# Mutating a nanobody against an IDEAL domain protein

Our target is the IDEAL domain-containing protein from Metabacillus fastidiosus: MSQNFIVMKPFAHQIDCFCPDSIHAELLTINKQDIIKMTNECKFVDNNGWYSLIIINDESSFYIANEDLDMYVKQEKIISVLDIELKINYLKFSINQSLDKHDKVSFLKFTKELNDLRVFNTILNTM

Our starting nanobody, numbered sequentially rather than by an antibody scheme, is: QVQLVESGGGLVQAGGSLRLSCAASGRTSSILANGWFRQAPGKEREFVAAILVIDGTTYYADSVKGRFTISRDNAKNTVYLQMNSLKPEDTAVYYCAAIVDDDDDDDDDAEIYWGQGTQVTVSS

Structure prediction before any mutation:
Amino acid sequence: MSQNFIVMKPFAHQIDCFCPDSIHAELLTINKQDIIKMTNECKFVDNNGWYSLIIINDESSFYIANEDLDMYVKQEKIISVLDIELKINYLKFSINQSLDKHDKVSFLKFTKELNDLRVFNTILNTM
Amino acid sequence: QVQLVESGGGLVQAGGSLRLSCAASGRTSSILANGWFRQAPGKEREFVAAILVIDGTTYYADSVKGRFTISRDNAKNTVYLQMNSLKPEDTAVYYCAAIVDDDDDDDDDAEIYWGQGTQVTVSS
């Protein structure tokens, strides 16, 4: 179904113009902690592939190539809400295991990693 | 850079209750988690309970589950250990711990700070 993402790092995205004889692309700055909602509306564009309609912060919307979304995930510029929830749960489980095993190094490491996700955990709780 | 002071230890009969307190001072905004550990004579220090600052998630050693409760007062930077249904096996020095984010340097490692400990003695 639809998927939500949270922006981890600021970046610029060139909004594609499908115009045959000009570049009408807008350069959009996407900021850390912006929320990207991927709708179920998609279209296939000859020679460009699949595009999905996304909404940023419930304010602006445009079509984005699915290839570009995949690239931003791979570059760790955005993370899906599901993936960040899974990572938080994994870290809490790993903390418990480190305590059970008396593994001080892992305990300190996982506790720090979970804290580094604090800002995104706050966003998740308000969604 | 964090100082921890435990209080509330003492002598109690089996089946009784005690409440330990641990007040934190210094760079308390850097605390990521608090914990309680204990050490009986001739034994290694063992984990008792922990609480995460981020959302209050708690962890307990199996030996104390259902009997001990860890809590934290964020406004006072104080962590508590409520110990109920105490057993002679709970006799130990109890140490407060704070897991502190050491962001002063380039490494991401957290550090653990310890209190001086408070004696808990449970008589049969």

All structures here are predicted, and every binding outcome is computed from them, not measured.

1. We begin with D55Y+I99V+I112M. The binder's D55, in CDR2, forms a salt bridge with target K92. In CDR3, I99 rests on target F107, L108 and T111, while I112 only grazes K104 and L108. Benchmarked against the starting design, the variant ranks higher for predicted binding and becomes the parent, the design we build on. Y55 lies against target K92, L114 and N121 and hydrogen-bonds to the L114 backbone, although the binder's I54 lets go of L114 and N121. V99 keeps the old contacts, and M112 settles against target K104, F107 and L108. Broader packing probably helps, but we cannot credit any single mutation.

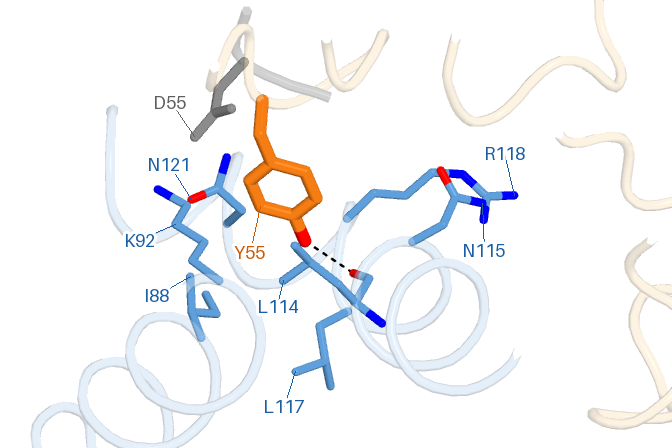
D55Y near target K92, L114 and N121, with the old side chain gray, the new one orange and target residues blue. Throughout, dashed lines are the polar contacts of just the one model drawn; the description keeps to bonds found in a majority of the models.

2. Next comes Y55I+D101I+M112I. Y55 and M112 make the contacts we just saw, and D101, in CDR3, forms a salt bridge with target K112. Modeling suggests that the binder loses much of its affinity, so we keep the parent. The variant cannot be placed reliably on the target, leaving no contacts to inspect. Giving up a ring, a charge pair and methionine's reach together may be too much.

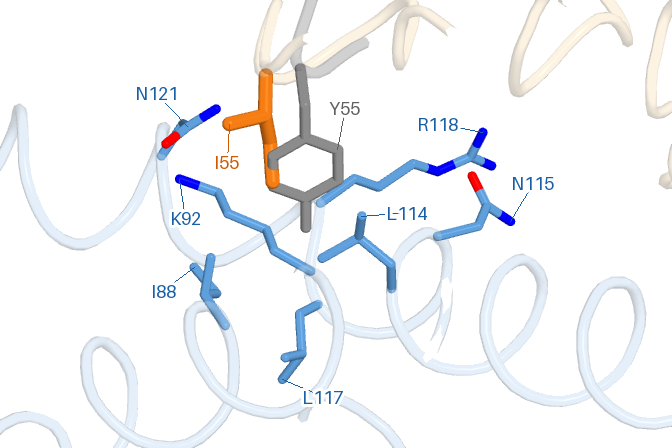
Y55I beside target K92, L114 and N121.

3. Now take Y59W alone. This CDR2 tyrosine touches target I95, N96 and L99 and hydrogen-bonds to the backbone of K92. Y59W within the binding region is predicted to disfavor binding, and we drop it. Tryptophan touches the same residues, but the hydrogen bond disappears and the binder's L52 loses target I95. Apparently a larger ring does not make up for a well-placed hydroxyl.

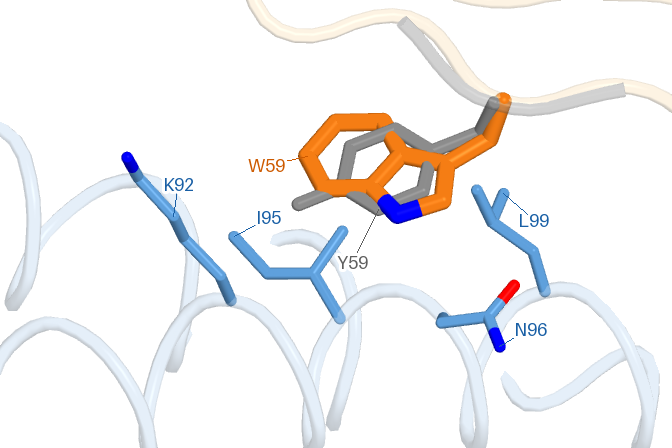
Y59W with target K92, I95, N96 and L99.

4. This round brings L32Q+A33L+D107G. In CDR1, L32 sits against target T111, K112 and N115, and A33 just brushes T111; D107, in CDR3, has no stable partner. Should the binder carry these mutations, its affinity is expected to fall sharply, so the parent stays. No trustworthy complex emerges. A polar residue at 32, extra bulk at 33 or a floppier CDR3 could each be responsible.

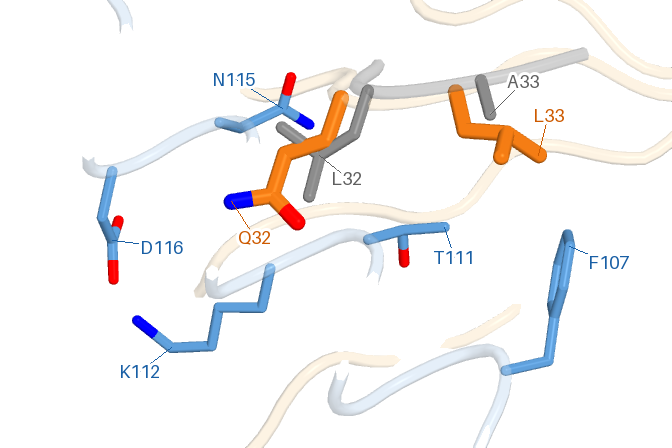
L32Q+A33L near target T111, K112 and N115.

5. Consider L32Y+Y55L+D101I. It replaces the leucine against target T111, K112 and N115, the tyrosine bonded to target L114, and the aspartate paired with target K112. The variant is predicted to show far weaker binding than the parent and is set aside. Its position on the target is too uncertain to interpret. As in round 2, the ring at 55 and the charge at 101 go together, so we cannot separate their effects.

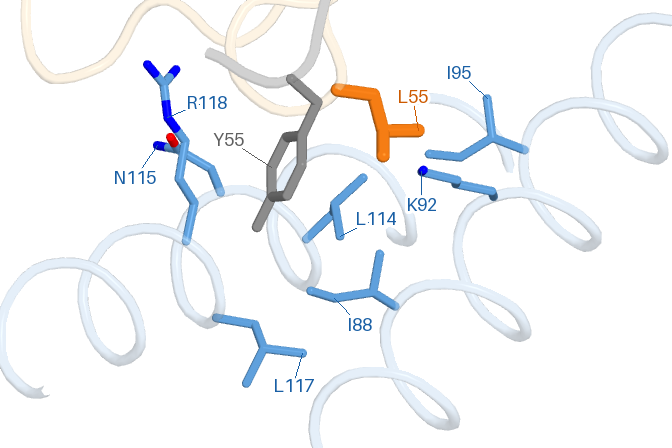
Y55L among target K92, L114 and R118.

6. With L32F+Y55D+D107T, we change that same CDR1 leucine, the tyrosine lying on target K92, L114 and N121, and the unengaged D107. The prediction on this target: probable impairment, and no change of parent. F32 keeps leucine's contacts, and T107 finds no steady partner. D55 recovers its salt bridge with target K92, and the binder's I54 returns to L114 and N121. The likeliest reading is that this arrangement is worth less than tyrosine's packing and hydrogen bond.

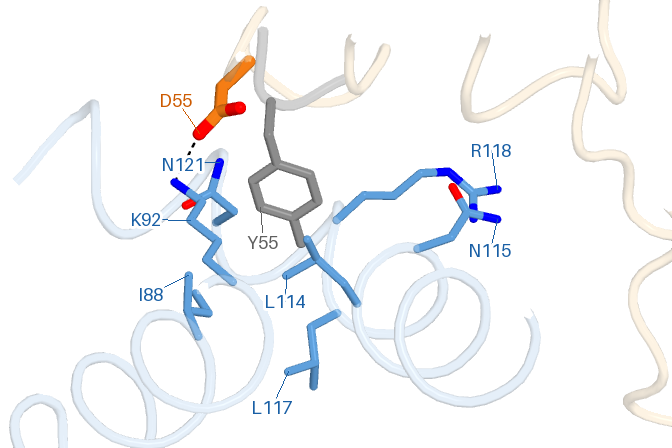
Y55D with target K92, L114 and N121.

7. We turn to L32Y+L52Y+I54Q. L32 meets the target around T111, while in CDR2, L52 leans on target I95 and I54 on target R118. Benchmarked against the parent, the variant ranks far lower for predicted binding and is discarded. There is no dependable bound structure to explain why. The tyrosines may crowd spaces that suit leucine, or glutamine may weaken nonpolar contact with the arginine's side chain.

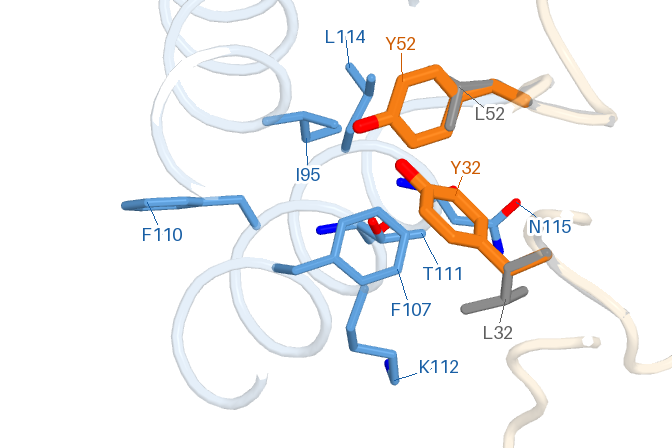
L32Y+L52Y near target I95, T111 and N115, with the variant overlaid on the parent's pose.

8. What about L52E+V99M+D103R? L52 touches target I95, V99 touches target F107, L108 and T111, and D103, in CDR3, makes no lasting contact. Modeling suggests a large loss of affinity, so the parent stands. Again, no binding geometry is credible. A carboxylate beside isoleucine would plausibly be costly, and methionine may be too long for valine's place, but neither is tested alone.

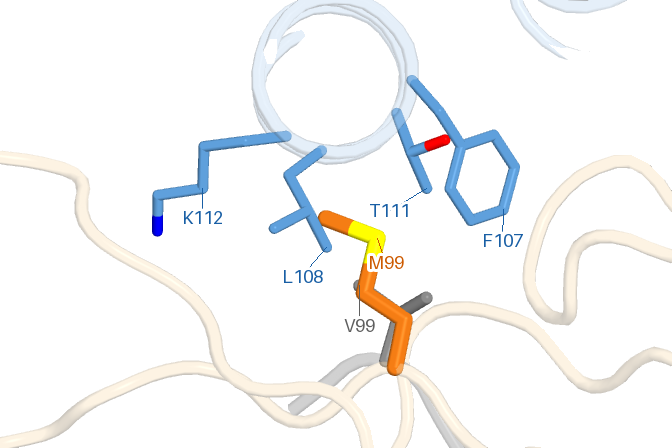
V99M facing target F107, L108 and T111.

9. Next is Y55D+A110V+M112I. Y55 spans target K92, L114 and N121; in CDR3, A110 skims target L108 and K112, and M112 covers K104, F107 and L108. These mutations are computed to disfavor binding and are not kept. V110 makes fuller contact with its neighbors, but I112 misses target F107, D55 offers only its salt bridge, and the binder's D108 approaches the like-charged target D116. Those costs seem to outweigh the added packing.

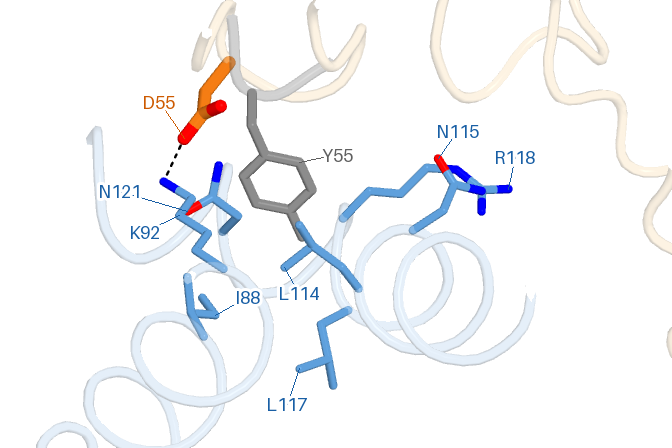
Y55D alongside target K92, L114 and R118.

10. Here A110D stands alone, putting a charge where alanine lightly touches target L108 and K112. Should the binder carry it, its predicted affinity will hold about steady, and we stay with the parent. D110 makes no persistent contact, even with that lysine, and the binder's L32 and D101 stop packing against target K112. Position 110 seems to contribute little.

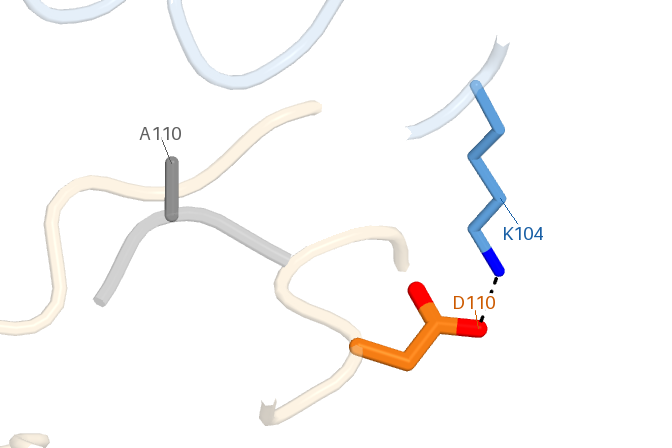
A110D and target K104, with the parent overlaid on the new pose.

11. Now we try I54F, in CDR2, where isoleucine rests against target R118. The variant is expected to show stronger binding than the parent, and it becomes our new parent. F54 keeps target R118 and also reaches N121, while the neighboring Y55 gains a hydrogen bond to the R118 backbone. With only one mutation, we can assign the credit. The flat ring probably covers more of the helix and helps seat the tyrosine.

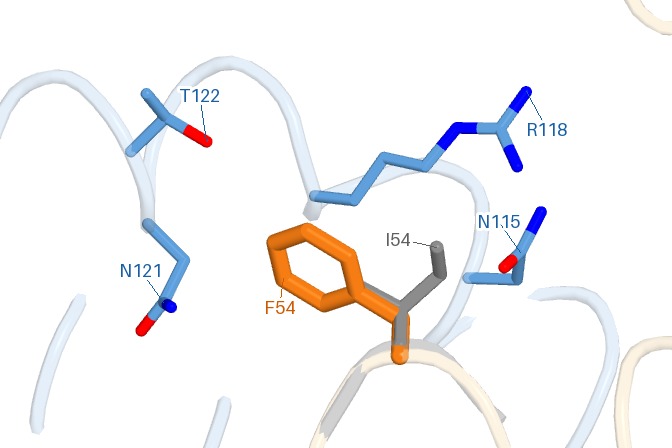
I54F beside target R118, N121 and T122.

12. This round combines F54I+V99L+E111D. F54 contacts target R118 and N121; in CDR3, V99 contacts F107, L108 and T111, and E111 scarcely reaches L108. The forecast on this target: probable severe impairment, so the parent is retained. I54 loses target N121, Y55 loses its bond to R118, and D111 has no steady partner. Undoing round 11 probably explains part of the fall. L99 touches the same residues as valine, so any cost of its different branching is invisible in the contacts.

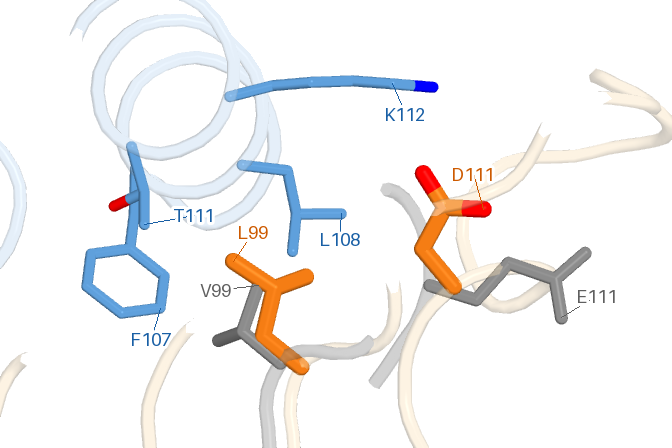
V99L+E111D near target F107, L108 and T111.

13. Take A50P, at a CDR2 alanine that only brushes target L99. Benchmarked against the parent, the variant ranks about equally for predicted binding and is not adopted. Proline sits more fully against L99. Meanwhile, Y55 adds packing with target N115 and R118 but loses its hydrogen bond to the R118 backbone. The gains and the loss may simply cancel.

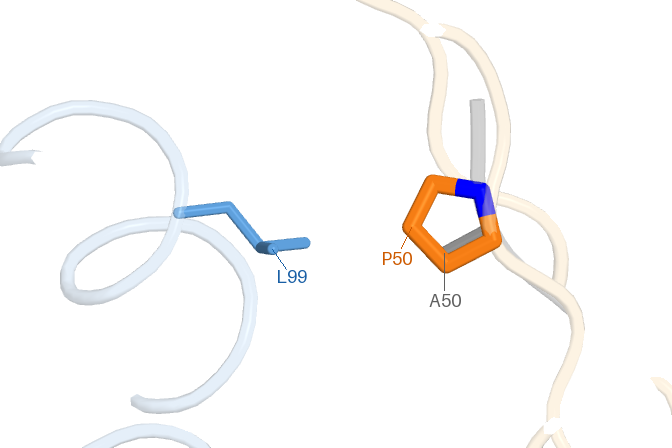
A50P next to target L99.

14. Now comes Y55S. The parent's tyrosine lies across target K92, L114 and N121 and hydrogen-bonds to the backbones of L114 and R118. Modeling suggests that the binder loses a great deal of affinity, so tyrosine stays. Serine holds no stable contact, and the binder's F54 trades target N121 for N115. A hydroxyl on so short a side chain presumably cannot reach the helix, and there is no ring left to pack.

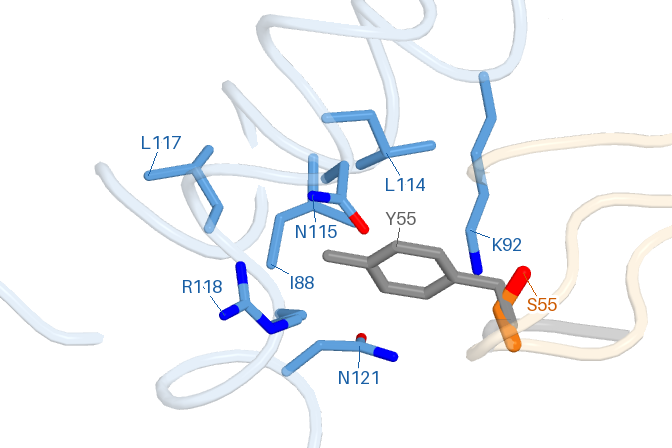
Y55S with target K92, L114, R118 and N121.

15. Consider F54Y+Y55F+D104W. This moves a hydroxyl from Y55, bonded to the target backbone, to F54, which lies on target R118 and N121; D104, in CDR3, has no regular partner. The combination has a roughly neutral predicted influence on binding, and the parent remains. Y54 hydrogen-bonds to target N121 and T122 and to the backbones of R118 and T122. F55 loses its hydrogen bonds but keeps its packing and adds target I88, while W104 stays unengaged. Either the ring matters most at 55, or the new bonds at 54 compensate.

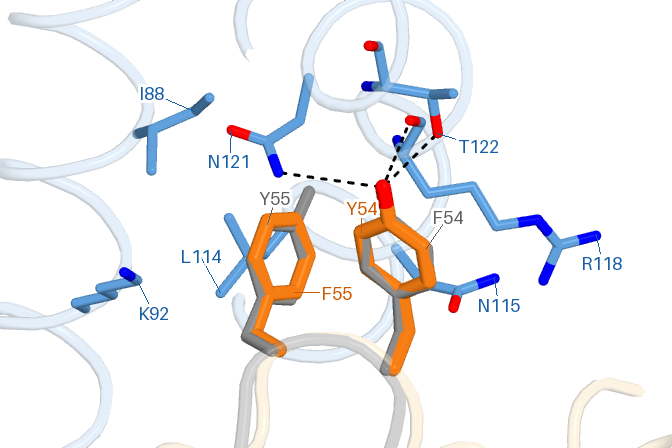
F54Y+Y55F among target I88, L114, R118, N121 and T122.

Our best design is the one from round 11, carrying I54F+D55Y+I99V+I112M: QVQLVESGGGLVQAGGSLRLSCAASGRTSSILANGWFRQAPGKEREFVAAILVFYGTTYYADSVKGRFTISRDNAKNTVYLQMNSLKPEDTAVYYCAAVVDDDDDDDDDAEMYWGQGTQVTVSS

Its predicted binding ranks far above that of the start, with moderate confidence in the modeled interface.

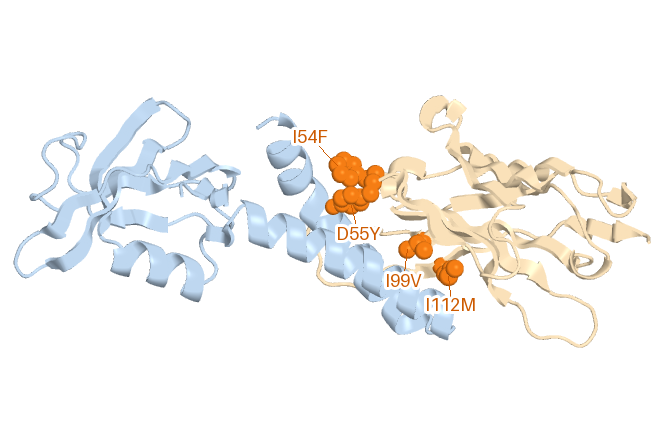
The whole final complex, with the target pale blue, the binder pale orange and side chains that differ from the start as orange spheres.

So what does this target want? The predictions favor nonpolar packing along its helical surface, supported by hydrogen bonds to its backbone. The clearest evidence is in CDR2: aromatic rings at binder positions 54 and 55, against target K92, L114, R118 and N121, and tyrosine rather than tryptophan at 59.

The favored design also places L32 against target T111 and N115, L52 against I95, V99 and M112 against F107 and L108, and D101 in a salt bridge with K112. Those preferences are less certain, because these positions change only in combinations, and the framework's F47, on target L99, is never varied.

The predictions argue against small, acidic or aliphatic residues at 55. More tentatively, they disfavor polar residues at 32 and 52, leucine or methionine at 99, and losing the charge at 101. At the margins, proline at 50 and aspartate at 110 appear tolerated but bring no predicted gain.